Our target is a BrnT family toxin from Alphaproteobacteria.

Here is its sequence: MDFEWDETKRLKNIKKHALDFIDAVVLFSNPHLTGLAKTIDAEERQLATGMIEDVCVNAVFTMRGSTIRIISMRRARDAEKQRYQKIFSS

And here is the starting antibody Fv, with each chain numbered sequentially: VH: QVQLVQSGAEVKKPGSSVKVSCKASGYNIKFALINWVRQAPGQGLEWMGRIFLYLGITDYNGKFKGRVTITADKSTSTAYMELSSLRSEDTAVYYCARSRYLLSGLGYWGQGTLVTVSS VL: DIVMTQTPLSLPVTPGEPASISCRSSKSLLLSDGYTLLYWYLQKPGQSPQLLIYQVSNRFSGVPDRFSGSGSGTDFTLKISRVEAEDVGVYYCAQIDDTEETFGGGTKVEIK

Co-folded model of the target and the binder:
């Protein structure tokens, strides 16, 4: 599974949200939810909700072939975290 | 158990290079970020850079840019730090340390590798 | 470049008494979402450093609850409610800006 992103956006995401795009590998390698987000510039964006260790994270991404392109990452809101926990929590 | 085992002590001459290894094992090790931190005798800690083992992406302390090269062999979960154009002030203990992700802090440390630079 | 300044440089303590270490950054460490990437480490004599506190106030796994972190912006504190003999060593604060990590100069805690 391959990943890509805009390096400038990676640095901005760290400064804004304290999350690094390189950690998306962990999110996508563990149990996660996916859903559709907005289509922007004729490119369908998707939303993933998953875990980076003990941090519940939302990632906005798109598919470029088999490559996952990360667009943004933020900590999940309470409702999103509760939904994740309901589905994956035992 | 997360474990980081470093290569042994080295004695080097000024102007040469040193390459220190850090073999990582344990939980989720292929996604680990391996950091390099040095400590000169009687001095504090100085972060040098890191590598994300899975993708090989590196970030460097700008102070060391051009002299330090961090690489990895992900098939053996081993990171390497090479410091070139050695000077006596590069005498230090060199640590590798693992963060699971950028913000987790340096939770697991190797035993340290003493590099002595003397004429 | 962010400078991390620790005070005091040396802190002699009596076992059972509290200890407090200050760390000050040259710029605010507060991020847009309200997070702060401030960490505390302990290096015991003859050992590698170990993580105590991440993101200002969160204890790392296995760290006793006598250790607590607090602070915001540019001013941060590590407290030990009751110092034990095993707590001697050099304490370092650290921060992450973009991808670069910077340590404070260290505070040596020793039994007097």
């Amino acid at each position: 599974m391959d990943f890509e992103w805009d390096e400038t956006k990676r640095l901005k995401n760290i400064k804004k949200h304290a999350l690094d795009f390189i950690d998306a590998v962990v999110l996508f390698s563990n149990p996660h939810l996916t859903g559709l987000a907005k289509t922007i510039d004729a490119e369908e964006r998707q939303l993933a909700t998953g875990m980076i260790e003990d941090v519940c994270v939302n990632a906005v991404f798109t598919m470029r072939g088999s490559t996952i392109r990360i667009i943004s990452m933020r900590r999940a809101r309470d409702a999103e975290k509760q939904r994740y926990q309901k589905i994956f929590s035992s | 158990q997360v474990q980081l085992v470093q290569s042994g002590a080295e004695v080097k001459k000024p102007g040469s290079s040193v390459k220190v290894s850090c073999k990582a094992s344990g939980y989720n090790i292929k996604f680990a970020l391996i950091n390099w931190v040095r400590q000169a005798p009687g001095q504090g800690l100085e972060w040098m850079g890191r590598i994300f083992l899975y993708l090989g992406i590196t970030d460097y302390n700008g102070k060391f840019k051009g002299r330090v090269t961090i690489t990895a062999d992900k098939s053996t979960s081993t990171a390497y730090m090479e410091l070139s154009s050695l000077r006596s002030e590069d005498t230090a203990v060199y640590y590798c340390a693992r963060s699971r992700y950028l913000l987790s802090g340096l939770g697991y440390w190797g035993q340290g590798t003493l590099v002595t630079v003397s004429s | 470049d962010i400078v991390m300044t620790q005070t005091p440089l040396s802190l002699p303590v009596t076992p059972g008494e509290p200890a407090s270490i200050s760390c000050r950054s040259s710029k605010s460490l507060l991020l847009s979402d309200g997070y702060t990437l401030l960490y505390w480490y302990l290096q015991k004599p003859g050992q590698s450093p170990q993580l105590l506190i991440y993101q200002v106030s969160n204890r790392f796994s296995g760290v006793p609850d006598r250790f607590s972190g607090s602070g915001s912006g540019t001013d941060f504190t590590l407290k030990i409610s009751r110092v034990e003999a095993e707590d001697v060593g050099v304490y370092y604060c650290a921060q992450i800006d973009d991808t670069e990590e910077t340590f404070g100069g260290g505070t040596k805690v020793e039994i007097k």

Every structure and binding effect I describe is inferred by computation, and none has been measured.

We begin with heavy isoleucine 57 to valine, heavy leucine 102 to glutamate, light leucine 31 to glutamine and light serine 32 to aspartate. Following these mutations, the complex is predicted to be less stable, so the starting design remains our incumbent, the best so far. The candidate has no reliable pose to inspect. Heavy Leu102 lies against the target's Ile14 and Asp20, where a glutamate might be repelled, but we cannot single it out.

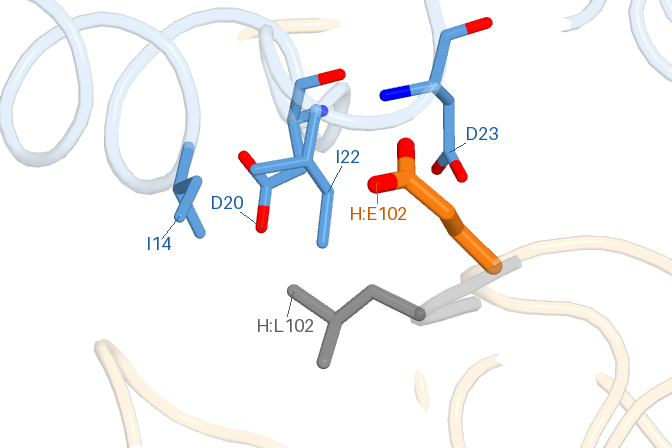
Heavy leucine 102 to glutamate, overlaid on the earlier pose near target Ile14 and Asp20, with the old side chain gray, the new one orange and target residues blue. Here and below, any dashes link polar atoms that lie close in one sampled model; a bond that most other predictions lack is treated as absent in the text.

Here is the call for heavy leucine 55 to tyrosine: predicted binding is up. In CDR-H2, the leucine rests on the target's Trp5. The tyrosine instead reaches target Asp2 and Phe3 and hydrogen bonds to the backbone of Met1 and Phe3, which may explain the gain. Elsewhere, heavy Arg50 gains a salt bridge to target Asp20, while heavy Arg100 loses its bridge to Glu53. This candidate becomes the incumbent.

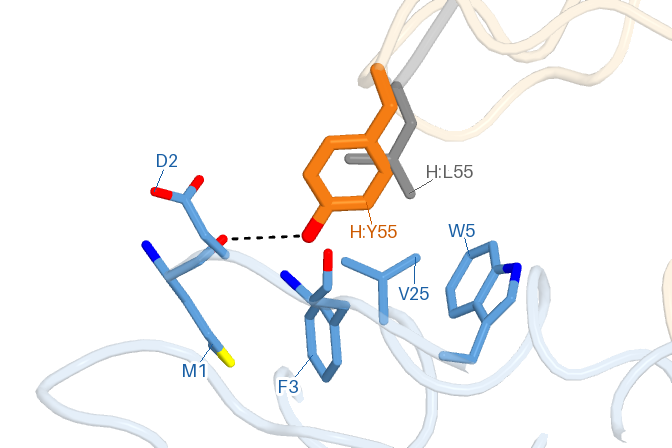
Heavy leucine 55 to tyrosine, with target Met1, Asp2, Phe3 and Trp5.

Heavy tyrosine 101 to proline is worth a look, because it greatly improves predicted binding. This CDR-H3 tyrosine touches the target's Asp23, Val26, Ile52 and Glu53. Proline keeps only Glu53, and the heavy Arg50 salt bridge disappears, so the contacts don't explain the gain. Proline restricts the backbone, and my inference is that it holds the loop in a useful shape. We carry it forward.

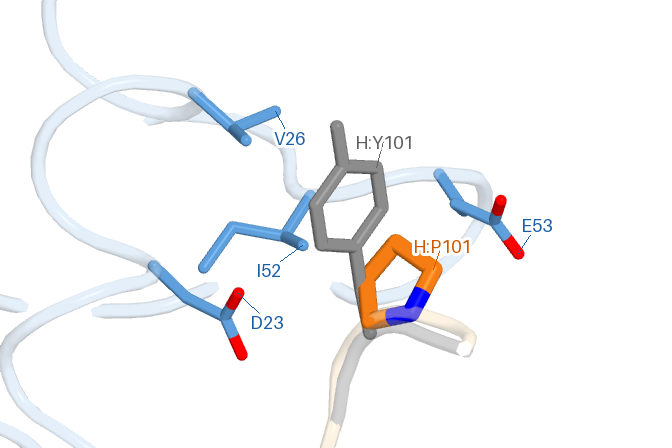
Heavy leucine 101's position is shown for tyrosine to proline, with target Asp23, Val26, Ile52 and Glu53.

Next come heavy leucine 33 to tryptophan, heavy aspartate 59 to tyrosine, heavy leucine 102 to tryptophan and light leucine 31 to aspartate. For this variant, predicted affinity falls far below the incumbent's. Heavy Trp33 adds a hydrogen bond to target Asp23, but heavy Tyr59 trades a salt bridge with Arg10 for a hydrogen bond. Heavy Leu102, by now settled against target Ile52 and Val55, has a backbone hydrogen bond to Asp23, and tryptophan gives all that up for Ile14 and Asp20. Light Asp31 loses the leucine's packing on target Lys15 and Ala18. Any of these losses could matter.

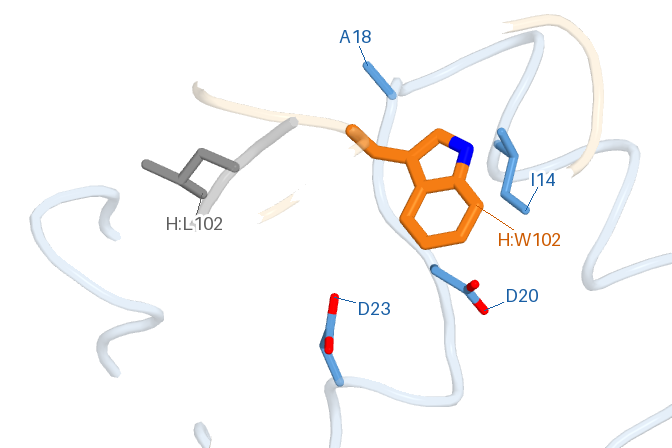
Heavy leucine 102 to tryptophan, with the old binder overlaid on the new pose near target Ile14, Asp20 and Asp23.

Following heavy proline 101 to asparagine, the modelled complex is much less stable. The antibody adopts a different pose, with this residue against the target's Lys16 and His17 instead of Glu53. That fits the idea that proline shapes the loop, and we keep it.

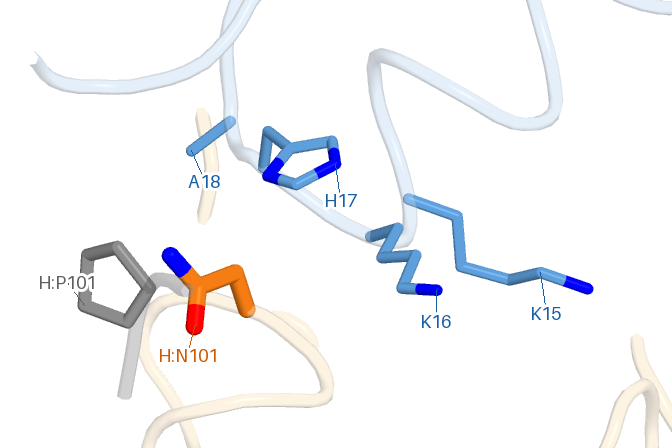
Heavy proline 101 to asparagine, with the old binder overlaid on the new pose near target Lys16 and His17.

Here is the call for heavy leucine 102 to glycine: predicted binding is sharply down. The backbone hydrogen bond to target Asp23 survives, but no side chain remains to cover Ile52 and Val55. Light Tyr35 also loses its hydrogen bond to target Arg75. The nonpolar packing probably matters, though glycine may also loosen the loop.

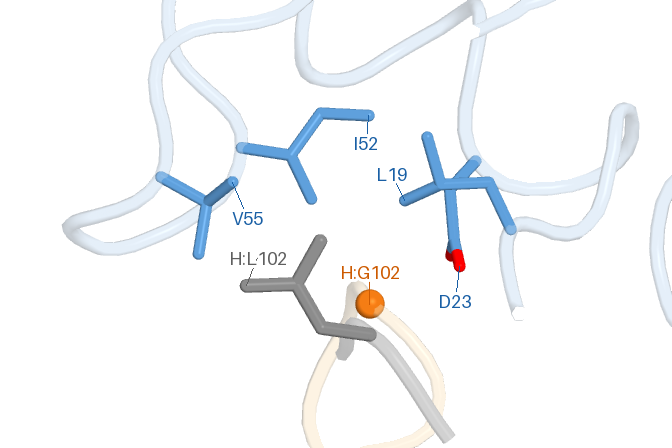
Heavy leucine 102 to glycine, with target Asp23, Ile52 and Val55.

Heavy leucine 102 to isoleucine deserves a look, because it impairs predicted binding. Isoleucine keeps the contacts with target Asp23, Ile52 and Val55, and even adds Leu19, so the contacts offer no explanation. Perhaps branching so close to the backbone suits this turn less well. The leucine stays.

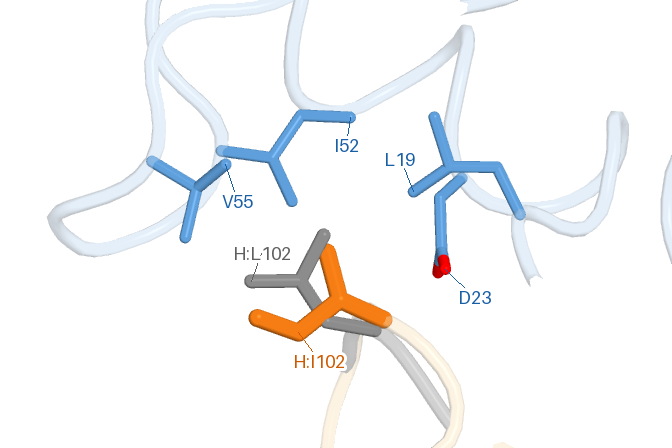
Heavy leucine 102 to isoleucine, with target Leu19, Asp23, Ile52 and Val55.

Now take heavy isoleucine 57 to valine, heavy leucine 103 to glutamine, light leucine 31 to phenylalanine and light aspartate 98 to phenylalanine. For this candidate, computed affinity drops steeply, and no trustworthy pose emerges. In the incumbent, heavy Ile57 touches target Trp5, heavy Leu103 covers Ala18 through Asp20, light Leu31 meets Lys15 and Ala18, and light Asp98 pairs with Lys15. We cannot tell which disturbance is responsible.

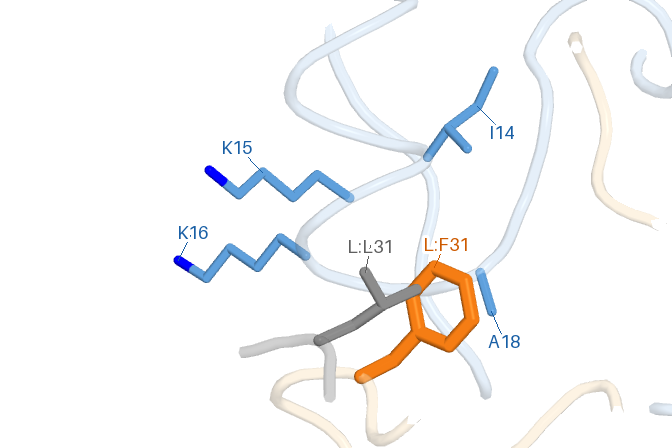
Light leucine 31 to phenylalanine, with target Ile14, Lys15, Lys16 and Ala18.

Following light aspartate 98 to methionine, the predicted complex is about equally stable. This CDR-L3 residue loses its salt bridge with the target's Lys15, but methionine lies against that lysine and still touches Leu11. Light Ser32 also loses a backbone hydrogen bond to Lys15. The salt bridge appears dispensable, perhaps because packing compensates. The incumbent holds.

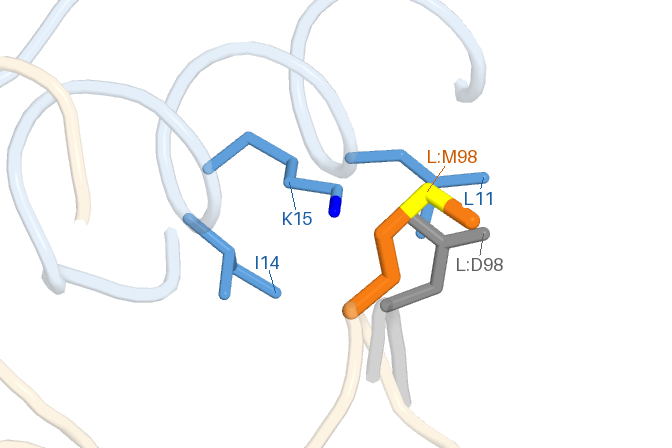
Light aspartate 98 to methionine, with target Leu11, Ile14 and Lys15.

Here is the call for heavy phenylalanine 31 to leucine: predicted binding is essentially flat. In CDR-H1, leucine keeps the contacts with target Val25 and Val26 and loses Ser29. A smaller hydrophobic side chain seems sufficient for these helical valines, but with no gain, phenylalanine remains.

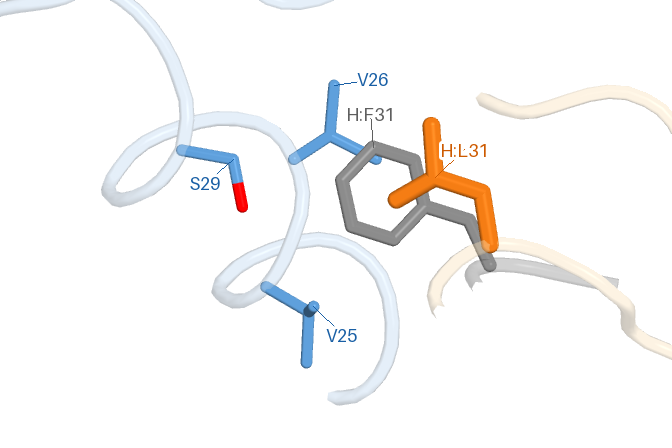
Heavy phenylalanine 31 to leucine, with target Val25, Val26 and Ser29.

The combination of heavy leucine 33 to methionine, heavy leucine 102 to phenylalanine, light aspartate 33 to asparagine and light aspartate 98 to tryptophan is worth a look, because it severely impairs predicted binding. The model cannot place this candidate with confidence. The original residues reach target Ile22, the Ile52 and Val55 patch, Lys16 and His17, and Lys15, respectively. Added bulk or lost negative charge could be at fault, but that is conjecture.

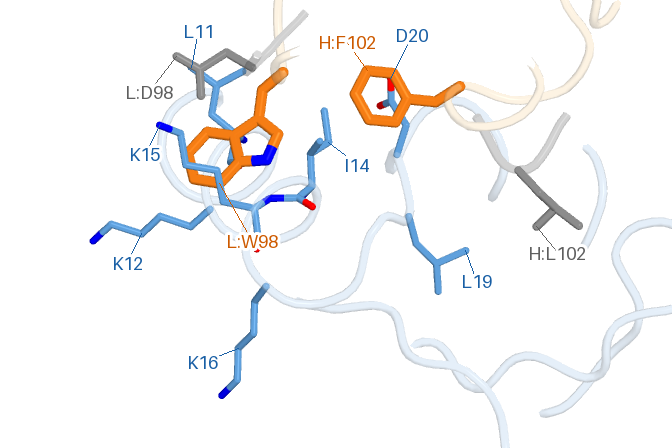
Heavy leucine 102 to phenylalanine and light aspartate 98 to tryptophan, overlaid on the earlier pose near target Leu11, Lys15, Leu19 and Asp20.

Consider heavy phenylalanine 31 to leucine, heavy tyrosine 55 to arginine, heavy leucine 103 to isoleucine and light serine 32 to glycine. For this variant, predicted affinity falls. Heavy Leu31 now touches only target Val25, and heavy Arg55 loses the tyrosine's hydrogen bond to Met1 and its packing on Phe3 and Val25. Light Gly32 no longer leans on target Lys16. Heavy Ile103 adds a contact with target Ile14, apparently too little to compensate.

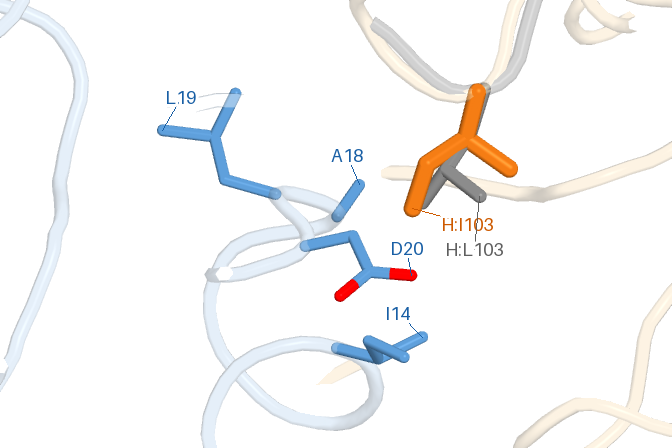
Heavy leucine 103 to isoleucine, with target Ile14, Ala18, Leu19 and Asp20.

Following heavy proline 101 to arginine, light serine 32 to glycine, light aspartate 33 to lysine and light aspartate 98 to valine, the modelled complex is far less stable. Heavy Arg101 gains a salt bridge to target Asp23, but the proline's constraint is gone. Light Lys33 loses the aspartate's hydrogen bonds to target Lys16 and His17, light Gly32 loses its Lys16 packing, and light Val98 cannot pair with Lys15. Positive charge probably suits this basic stretch poorly, though nothing isolates that effect.

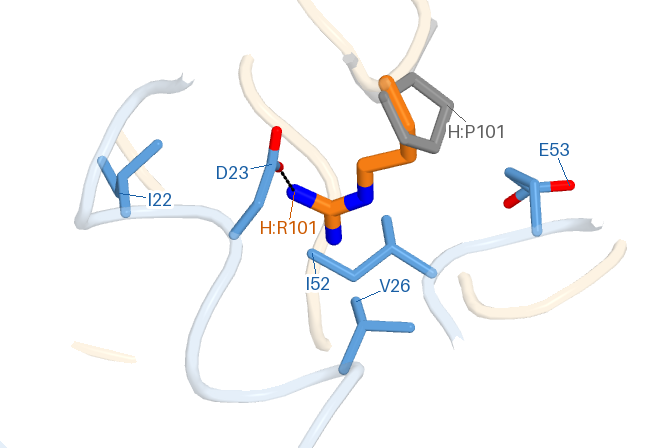
Heavy proline 101 to arginine, with target Asp23, Val26 and Glu53.

Here is the call for heavy tyrosine 55 to leucine, light serine 32 to aspartate, light aspartate 98 to glycine and light threonine 99 to valine: predicted binding is up. Heavy Leu55 returns to the target's Trp5, and heavy Tyr54 gains contact with Val25. Light Asp32 loses a backbone hydrogen bond to target Lys15 but sits against Lys16, where negative charge may help. Light Gly98 gives up the salt bridge, while light Val99 packs on target Leu11, which threonine only grazed. Credit belongs to the set, and all four mutations enter the incumbent.

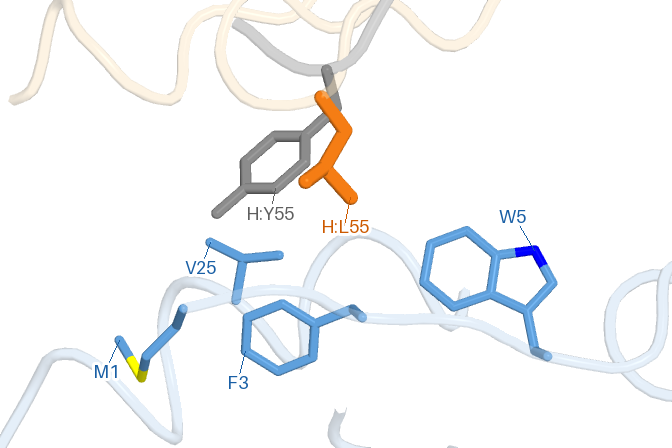
Heavy tyrosine 55 to leucine, with target Met1, Phe3, Trp5 and Val25.

Light leucine 37 to lysine merits a look, because it greatly weakens predicted binding. Both side chains only brush target Ile14 and Ala18, so direct contact tells us little. However, heavy Leu103 loses its packing on target Leu19, and light Asp33 loses its packing on Lys16. I suspect this CDR-L1 leucine supports the neighboring loops in a way a charged residue cannot. It stays.

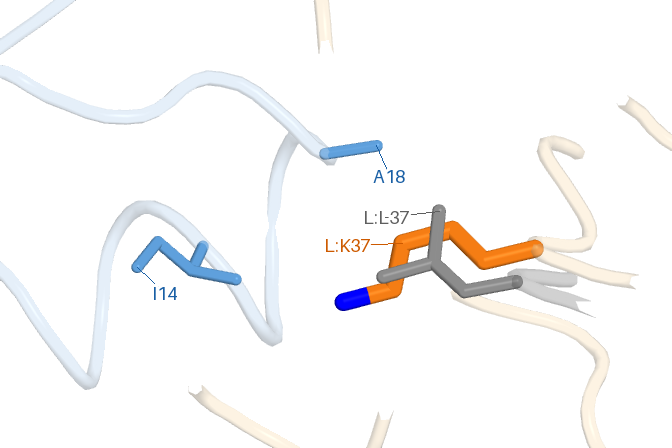
Light leucine 37 to lysine, with target Ile14 and Ala18.

Now we have heavy leucine 33 to histidine, heavy arginine 50 to tyrosine, heavy leucine 102 to phenylalanine and light leucine 31 to isoleucine. For this variant, predicted affinity falls a long way. Heavy His33 and Tyr50 hydrogen bond to target Asp23 and Arg10, respectively, and light Ile31 adds Lys16 and His17. Heavy Phe102 spreads onto target Leu19, Val57 and Arg75 but loses the backbone bond to Asp23. Heavy Leu55, heavy Leu103 and light Tyr35 also lose packing. The new contacts may come at the expense of the overall fit.

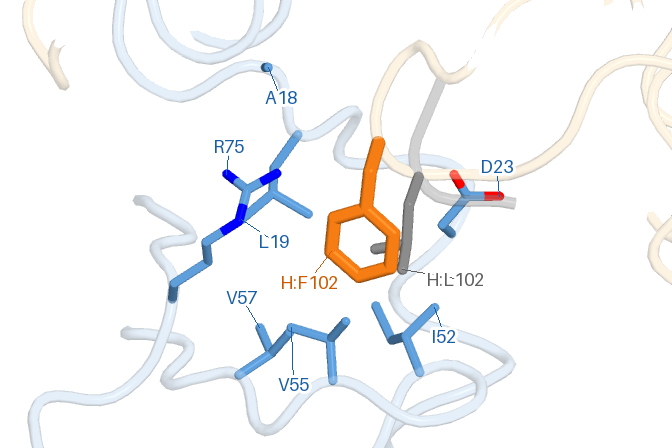
Heavy leucine 102 to phenylalanine, with target Leu19, Asp23, Ile52, Val55, Val57 and Arg75.

That leaves the incumbent as our overall best, with a confidently modelled interface and far better predicted binding than the start. It carries heavy Pro101 and light Asp32, Gly98 and Val99, while heavy position 55 is back to leucine.

Here is its sequence: VH: QVQLVQSGAEVKKPGSSVKVSCKASGYNIKFALINWVRQAPGQGLEWMGRIFLYLGITDYNGKFKGRVTITADKSTSTAYMELSSLRSEDTAVYYCARSRPLLSGLGYWGQGTLVTVSS VL: DIVMTQTPLSLPVTPGEPASISCRSSKSLLLDDGYTLLYWYLQKPGQSPQLLIYQVSNRFSGVPDRFSGSGSGTDFTLKISRVEAEDVGVYYCAQIDGVEETFGGGTKVEIK

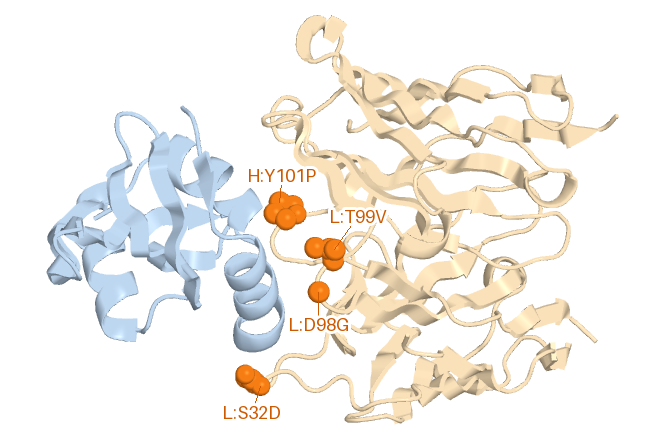
The final complex, with the target pale blue, the binder pale orange and side chains that differ from the start as orange spheres.

So what does this target want? The predictions favor proline at heavy 101, and leucine at heavy 102, with its backbone bonded to target Asp23 and its side chain on Ile52 and Val55. Around that center, they favor hydrophobic side chains at heavy 31, 52 and 54 for target Val25, heavy 55 and 57 for Trp5, and heavy 103 for Ala18 and Leu19. Tyrosine can also serve at heavy 55.

The best model meets the target's basic residues with aspartates: heavy Asp59 at Arg10, light Asp97 at Lys15, and light Asp32 and Asp33 at Lys16 and His17. Light Tyr35 hydrogen bonds to target Arg75, light Leu31 covers Ala18, and light Val99 covers Leu11, while light 98 needs no charge. Most of these positions were never tested alone.

The predictions argue most directly against asparagine at heavy 101, glycine or isoleucine at heavy 102, and lysine at light 37. They also discourage large aromatics at heavy 102, though only in combinations. Above all, they favor preserving the fit of CDR-H3 over simply adding contacts.